# Substitutions in a nanobody against the DeSI-like protein At4g17486

The target is the PPPDE domain of the DeSI-like protein At4g17486 from Arabidopsis thaliana.

Target sequence: TPVYLNVYDLTPVNNYLYWFGIGIFHSGIEAHNLEYCYGAHEYPTSGVYEVEPRNCPGFIFRRSVLLGTTSMSRSDFRSYMEKLSRKYHGDTYHLIAKNCNHFTEEVCLQLTGKPIPGWINRLARVGSFCNCLLPESI

Starting nanobody, numbered sequentially along the chain: EVQLVESGGGLVQAGGSLRLSCAASGFIVSRNPLGWYRQAPGKQRVVVASISIFGSTDYPDSVKGRFTISRDNAKNTVYLQMNSLKPEDTAVYYCAKFVGPGIGLDHWGQGTQVTVSS

The two are predicted to dock like this:
């Protein structure tokens, strides 16, 4: 079963930063015809939500990247995602340290053994050096 | 457009039961983490029940065993069954969902008053 990373733009300014390899992207992980994303809210409850592939609300779809294949059945994948989602509460979301791209990277690593492409999370890495300059929520 | 409408609140005697409903439109309840929250006068809003997209539920100790969250996907509705009610459960009860990181605002219902008399 193919596993896709669906990548979205966060802001119009991404076009300039993209040319220099600096950008903030949102991503979701697609398998079994559904896409899973991680988002922020202020309570200690789940931040994991499900969308139609390539149609995450509030973002502009940019591209889909084939990550590989998985031998997990739909039910096994759902069970894995249920267990993983317990670590991803809305109030633990952090734009730099623990965002939607960290969630999708953890899933990508589990399913394929490789990280997501480095450019997806590049601004988060830059923001780690300048942590005080970025808002924790948008 | 996303809308959440709570109903089922009212006045009830201690030890009684109420069932709250949250009718949702503009989104699919089974695809979004949802919760019930309450705010008593002069206090911060707190979670009293949550349900994940996978059906997993969670409750704070103050209501565990007395409150049950559930959902009916065919009616796109979330419920809170409240049993063994105590005067300390008196509050405005809200249901809420999250739209996505950094772009959308949290969506809250208007709230429904629950008053538990001694």
């Amino acid at each position: 079963t193919p596993v896709y990373l669906n990548v979205y733009d966060l802001t119009p300014v991404n076009n300039y930063l993209y040319w220099f390899g600096i950008g903030i992207f949102h991503s979701g992980i697609e398998a079994h015809n559904l896409e899973y994303c991680y988002g922020a809210h202020e309570y200690p409850t789940s931040g994991v939500y499900e969308v139609e592939p390539r149609n995450c609300p509030g973002f502009i779809f940019r591209r889909s990247v084939l990550l590989g294949t998985t031998s997990m059945s739909r039910s096994d994948f759902r069970s894995y995602m249920e267990k993983l989602s317990r670590k991803y509460h809305g109030d633990t979301y952090h734009l730099i340290a623990k965002n939607c791209n960290h969630f999708t990277e953890e899933v990508c690593l589990q399913l394929t053994g490789k990280p997501i492409p480095g450019w997806i999370n590049r601004l988060a890495r830059v923001g780690s050096f300048c942590n005080c300059l970025l808002p924790e929520s948008i | 457009e996303v809308q959440l409408v709570e109903s089922g609140g009212g006045l009830v005697q201690a030890g009684g039961s109420l069932r709250l409903s949250c009718a949702a439109s503009g989104f699919i309840v089974s695809r979004n983490p949802l919760g019930w929250y309450r705010q008593a006068p002069g206090k911060q809003r707190v979670v009293v029940a949550s349900i994940s997209i996978f059906g997993s539920t969670d409750y704070p100790d103050s209501v565990k065993g007395r409150f049950t969250i559930s959902r009916d996907n065919a009616k796109n509705t979330v419920y809170l069954q409240m049993n063994s009610l105590k005067p300390e459960d008196t509050a405005v009860y809200y249901c809420a969902k999250f739209v996505g990181p950094g772009i959308g605002l949290d969506h809250w219902g208007q709230g429904t008053q629950v008053t538990v008399s001694s």

Every structure and binding effect described here is computed, not measured.

1. F98L, in the binder's CDR3 loop, is predicted to make little difference. Leucine rests against the target's H41 as phenylalanine does, so this contact does not seem to need an aromatic ring. The binder shifts, and its P33 trades the target's S46 and V48 for G47. The starting design remains the current lead.

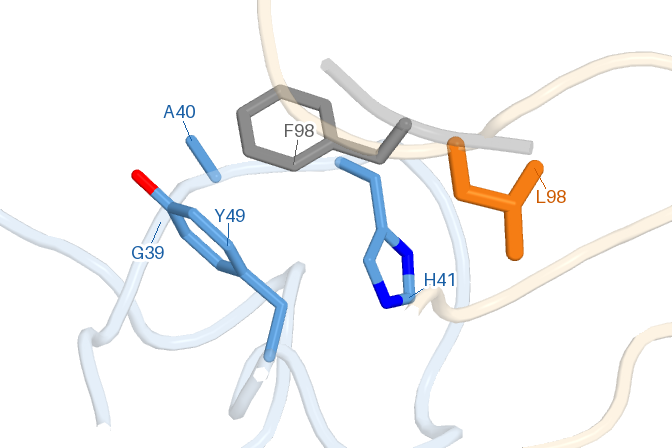
F98L near target residues G39, H41 and Y49, with the old side chain in gray, the new one in orange and the target's residues in blue. Here and below, any dashes link polar atoms that lie close in one sampled model; a bond that most other predictions lack is treated as absent in the text.

2. F98L together with G102P, also in CDR3, ranks better and becomes the current lead. L98 reaches the target's Y43 as well as H41, and the binder's V99 gains contacts with target G39 and H41. Since F98L alone is neutral, the proline appears to make the difference, although neither it nor the glycine touches the target steadily. Proline restricts the backbone and may hold the loop in a useful shape.

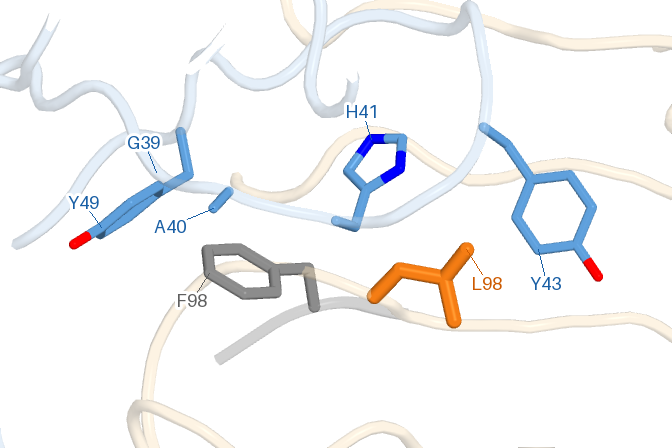
F98L with the target's H41, Y43 and Y49.

3. The CDR3 substitutions V99I and I103L leave the ranking about where it is. Valine lies against the target's G39, A40, H41, G47 and Y49, whereas the larger isoleucine keeps only Y49. Position 103 leaves target Y49 and F59 for T11. A new backbone hydrogen bond from binder G100 to target A40 may help offset the losses. Neither substitution is kept.

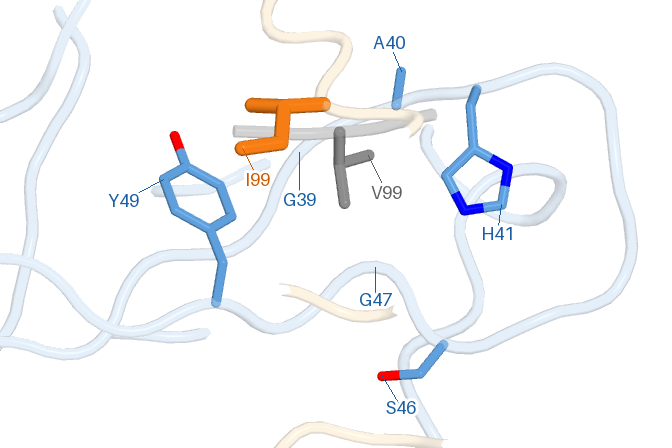
V99I among target residues G39, A40, H41, G47 and Y49.

4. G100S is predicted to be harmless, but brings no gain and is dropped. The glycine only grazes the target's Y49, and serine finds no lasting partner for its hydroxyl. Further along CDR3, P101 and P102 settle against target F59 while P101 leaves target V51 and P57, apparently an even trade.

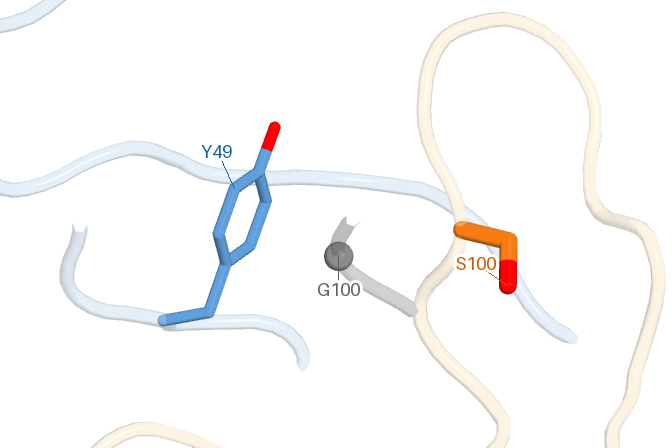
G100S beside the target's Y49.

5. With S56E, in CDR2, the nanobody is expected to be a stronger binder. Serine hydrogen-bonds to the target's E82, while glutamate lies against target T45 and hydrogen-bonds to the backbone of S46. Its longer side chain can reach that loop, and a carboxylate is a good partner for a backbone NH. The whole binder also moves, so the benefit may not be purely local. This variant becomes the current lead.

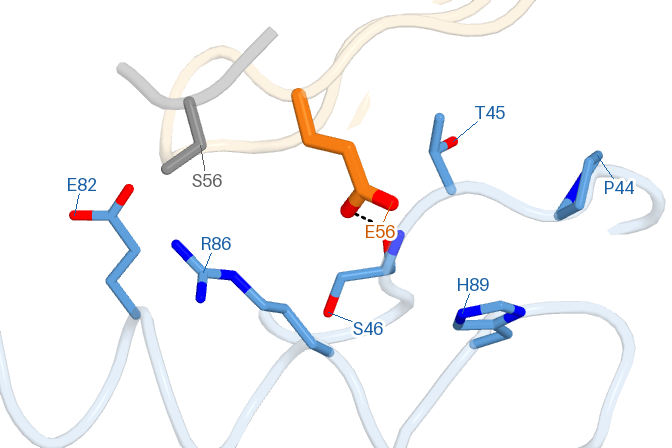
S56E with target residues T45, S46, E82 and R86.

6. For I53W in CDR2 combined with P102Q in CDR3, the predicted effect is strongly negative. Isoleucine fits against the target's V48, Y49 and E50, with a backbone hydrogen bond to R78. Tryptophan keeps only V48 of these, meeting target Y36, M81, E82 and S85 as the binder is displaced. Position 102 has no stable contact either way. The bulky ring, a looser CDR3 or both could be responsible, and both substitutions are discarded.

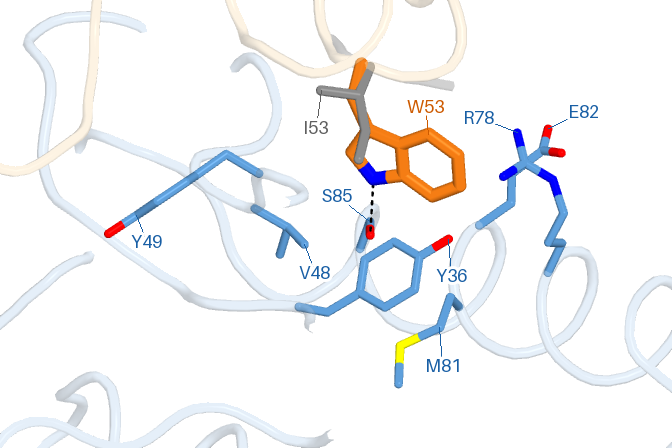
I53W amid the target's Y36, V48, Y49, R78, M81, E82 and S85.

7. Pairing I28T in CDR1 with V99I has a neutral predicted effect. Neither residue at position 28 engages the target consistently. I99 keeps valine's contacts with target G39, H41 and Y49 and adds A40 and G47, so touching more of the target does not guarantee a better ranking. The current lead stands.

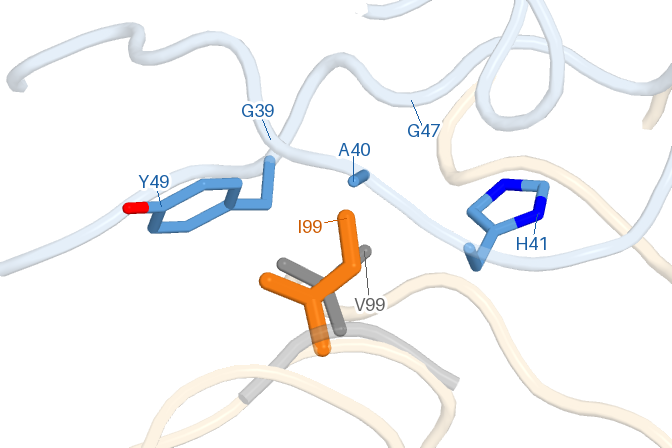
V99I beside the target's G39, A40, H41, G47 and Y49.

8. E56G with V99I ranks about level with the current lead and is not carried forward. Glycine gives up the contacts with target T45 and S46 and only brushes E82 and R86, while I99 adds target G47. The binder repositions, and its R31 regains a salt bridge to target E50. Such compensation may be why the glutamate is dispensable here.

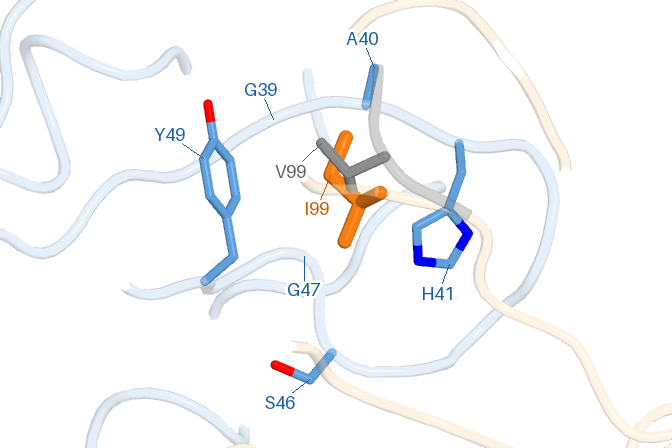
V99I with target residues G39, H41, G47 and Y49.

9. S50Y, in CDR2, is disfavored by the calculation and set aside. Serine sits against the target's Y43 and T45 and hydrogen-bonds to T45. Tyrosine extends to target H41 and bonds to the backbone of Y43 instead. The binder shifts, and its E56 loses hold of target T45 and S46, which suggests that the ring is too large for this spot.

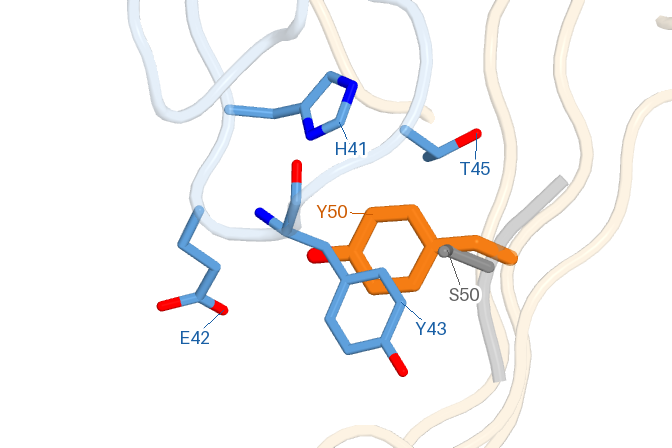
S50Y next to the target's H41, Y43 and T45.

10. D58E, also in CDR2, is predicted to be neither helpful nor harmful. Aspartate touches the target's P44, and glutamate, one carbon longer, spreads onto Y43 and T45 too. However, the binder's S50 and E56 both stop packing against T45, so contact seems to be redistributed more than improved. D58 stays.

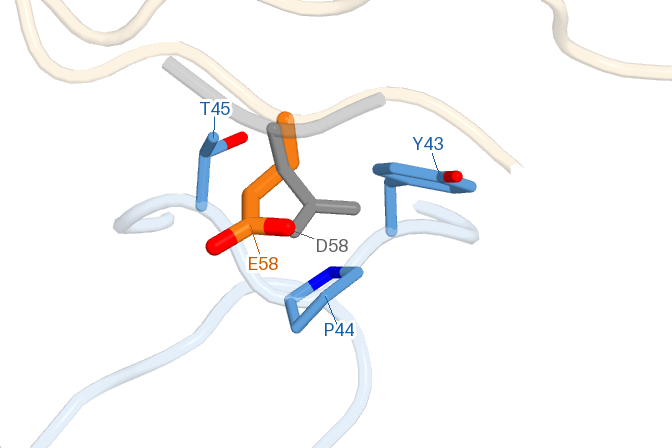
D58E alongside target residues Y43, P44 and T45.

11. D58F leaves the prediction essentially unchanged. Phenylalanine meets the target's P44 just as aspartate does, and the binder's Y37 gains a hydrogen bond to target Y43 while its S50 loses some packing. With acidic and aromatic side chains ranking alike, position 58 looks tolerant. The current lead is retained.

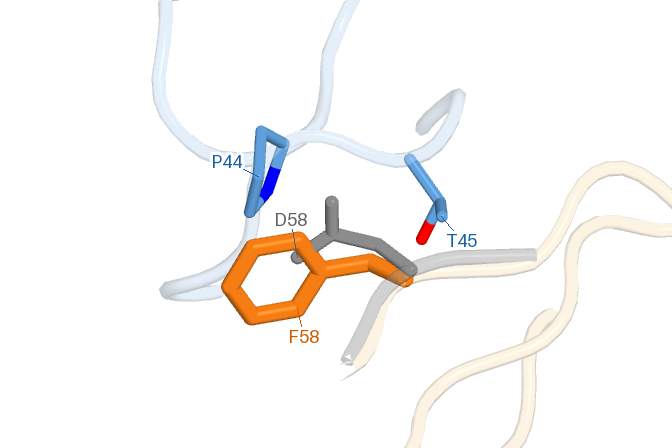
D58F near the target's P44 and T45.

12. The variant carrying E56R and V99I is expected to be a weaker binder and is not kept. Arginine loses glutamate's contacts with target T45 and S46 and lies against target R86, bringing like charges together. I99 again adds target G47. Because the other variants containing V99I are neutral, repulsion at position 56 is the likelier cause.

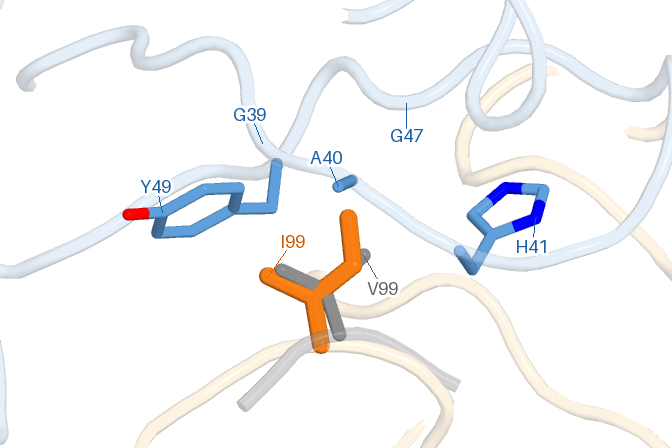
V99I near the target's G39, H41, G47 and Y49.

13. L98M and G100D, both in CDR3, are together favored by the calculation and enter the current lead. The flexible methionine keeps leucine's contact with target H41 but not Y43, and position 100 has no steady partner before or after. These local contacts do not explain the gain, and neither substitution can be credited alone. Changes elsewhere may contribute: the binder's V47 meets target E42, its D58 meets target Y43, and its Y59 backbone hydrogen-bonds to that same tyrosine.

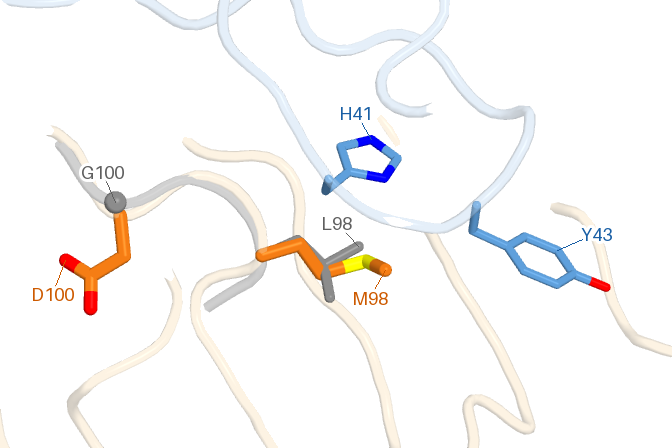
L98M and G100D with target residues H41 and Y43.

14. E56S and M98F, which restore two starting residues, rank worse. Serine loses glutamate's contact with target T45, while phenylalanine touches target Y43 in addition to H41. In the binder's framework, Y37 and V47 let go of target E42, though R45 forms a salt bridge with it. Either substitution could carry the cost, and the current lead keeps E56 and M98.

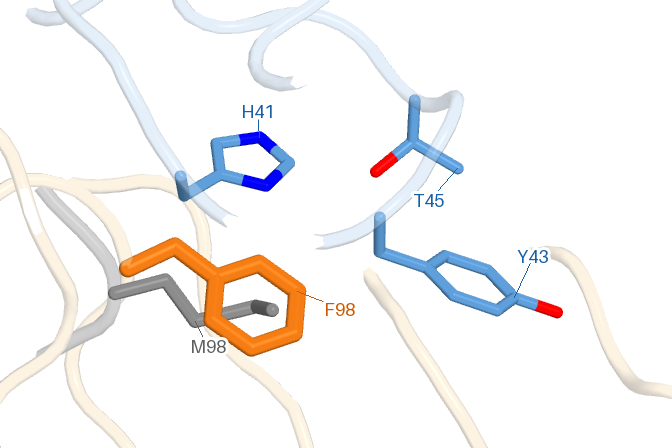
M98F beside the target's H41, Y43 and T45.

15. Combining E56N with M98L is predicted to be harmful. The shorter, uncharged asparagine only skims the target's T45, whereas leucine preserves the contact with target H41. Binder Y37 and V47 again lose target E42, and the backbone hydrogen bond from binder Y59 to target Y43 disappears. A poorer fit along this target loop is a plausible reason, though the two substitutions cannot be separated. Neither is adopted.

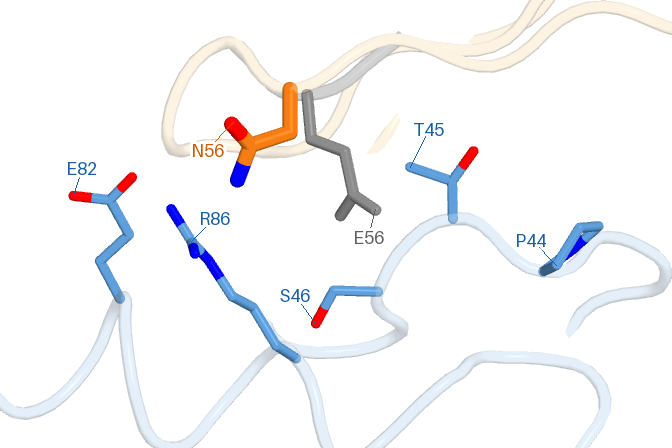
E56N with target residues T45, S46, E82 and R86.

16. P33Q in CDR1 plus V99Q in CDR3 ranks far worse, leaving the current lead in place. Q33 keeps proline's contacts with target G47 and Y49, adds H41 and hydrogen-bonds to the G47 backbone. Q99 hydrogen-bonds to target Y49 but loses valine's packing against G39, H41 and G47. This patch probably prefers compact nonpolar side chains, since the new hydrogen bonds may not repay the cost of stripping water from two flexible glutamines.

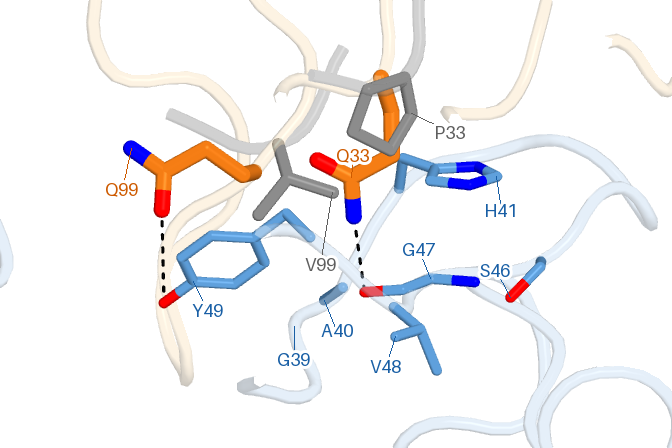
P33Q and V99Q among the target's G39, H41, G47 and Y49.

17. For R31K, in CDR1, the predicted effect is negative, and arginine stays. Lysine retains the backbone hydrogen bond and packing with target E50 and the salt bridge to E52, and even adds a salt bridge to E50. The cost may lie nearby, where the binder's I53 loses both its contact with target E50 and its backbone hydrogen bond to target R78.

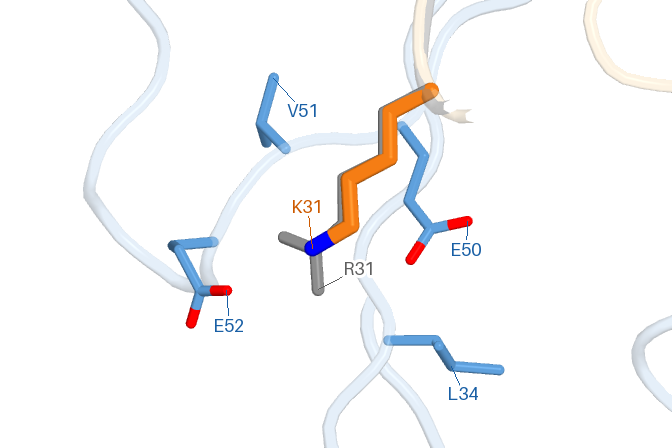
R31K near target residues E50, V51 and E52.

The best design overall is variant 13, which differs from the start by S56E, F98M, G100D and G102P. It ranks far better than the starting nanobody, and its interface is predicted with confidence.

Final sequence: EVQLVESGGGLVQAGGSLRLSCAASGFIVSRNPLGWYRQAPGKQRVVVASISIFGETDYPDSVKGRFTISRDNAKNTVYLQMNSLKPEDTAVYYCAKMVDPPIGLDHWGQGTQVTVSS

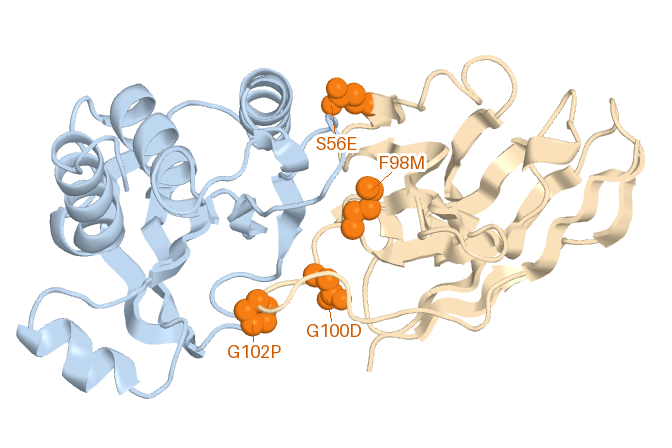
The final complex, with the target in pale blue, the binder in pale orange and the side chains that differ from the start as orange spheres.

For this target, the predictions favor a binder that covers the loop from G39 to G47, the strand after it and the helix from R78 to S85. Binder R31 pairs with the backbone of target E50 and the charge of E52, and arginine is preferred to lysine there. The binder's I53 supplies a medium-sized hydrophobic group against the strand, and its F54, never varied, lays an aromatic ring on the helix. Compact nonpolar residues at binder positions 33 and 99 suit the patch around target G47 and Y49.

Along the target loop, the favored binder has a small serine at 50 and a glutamate at 56 facing T45, with methionine at 98 against H41, while its Y37, V47 and Y59 hold target E42 and Y43. Proline is favored at binder position 102, possibly for loop shape, and position 58 tolerates both replacements tried. The calculation argues against tyrosine at binder position 50 and, on the evidence of paired substitutions, against a positive charge at 56, glutamines at 33 and 99, and tryptophan at 53 combined with the loss of P102.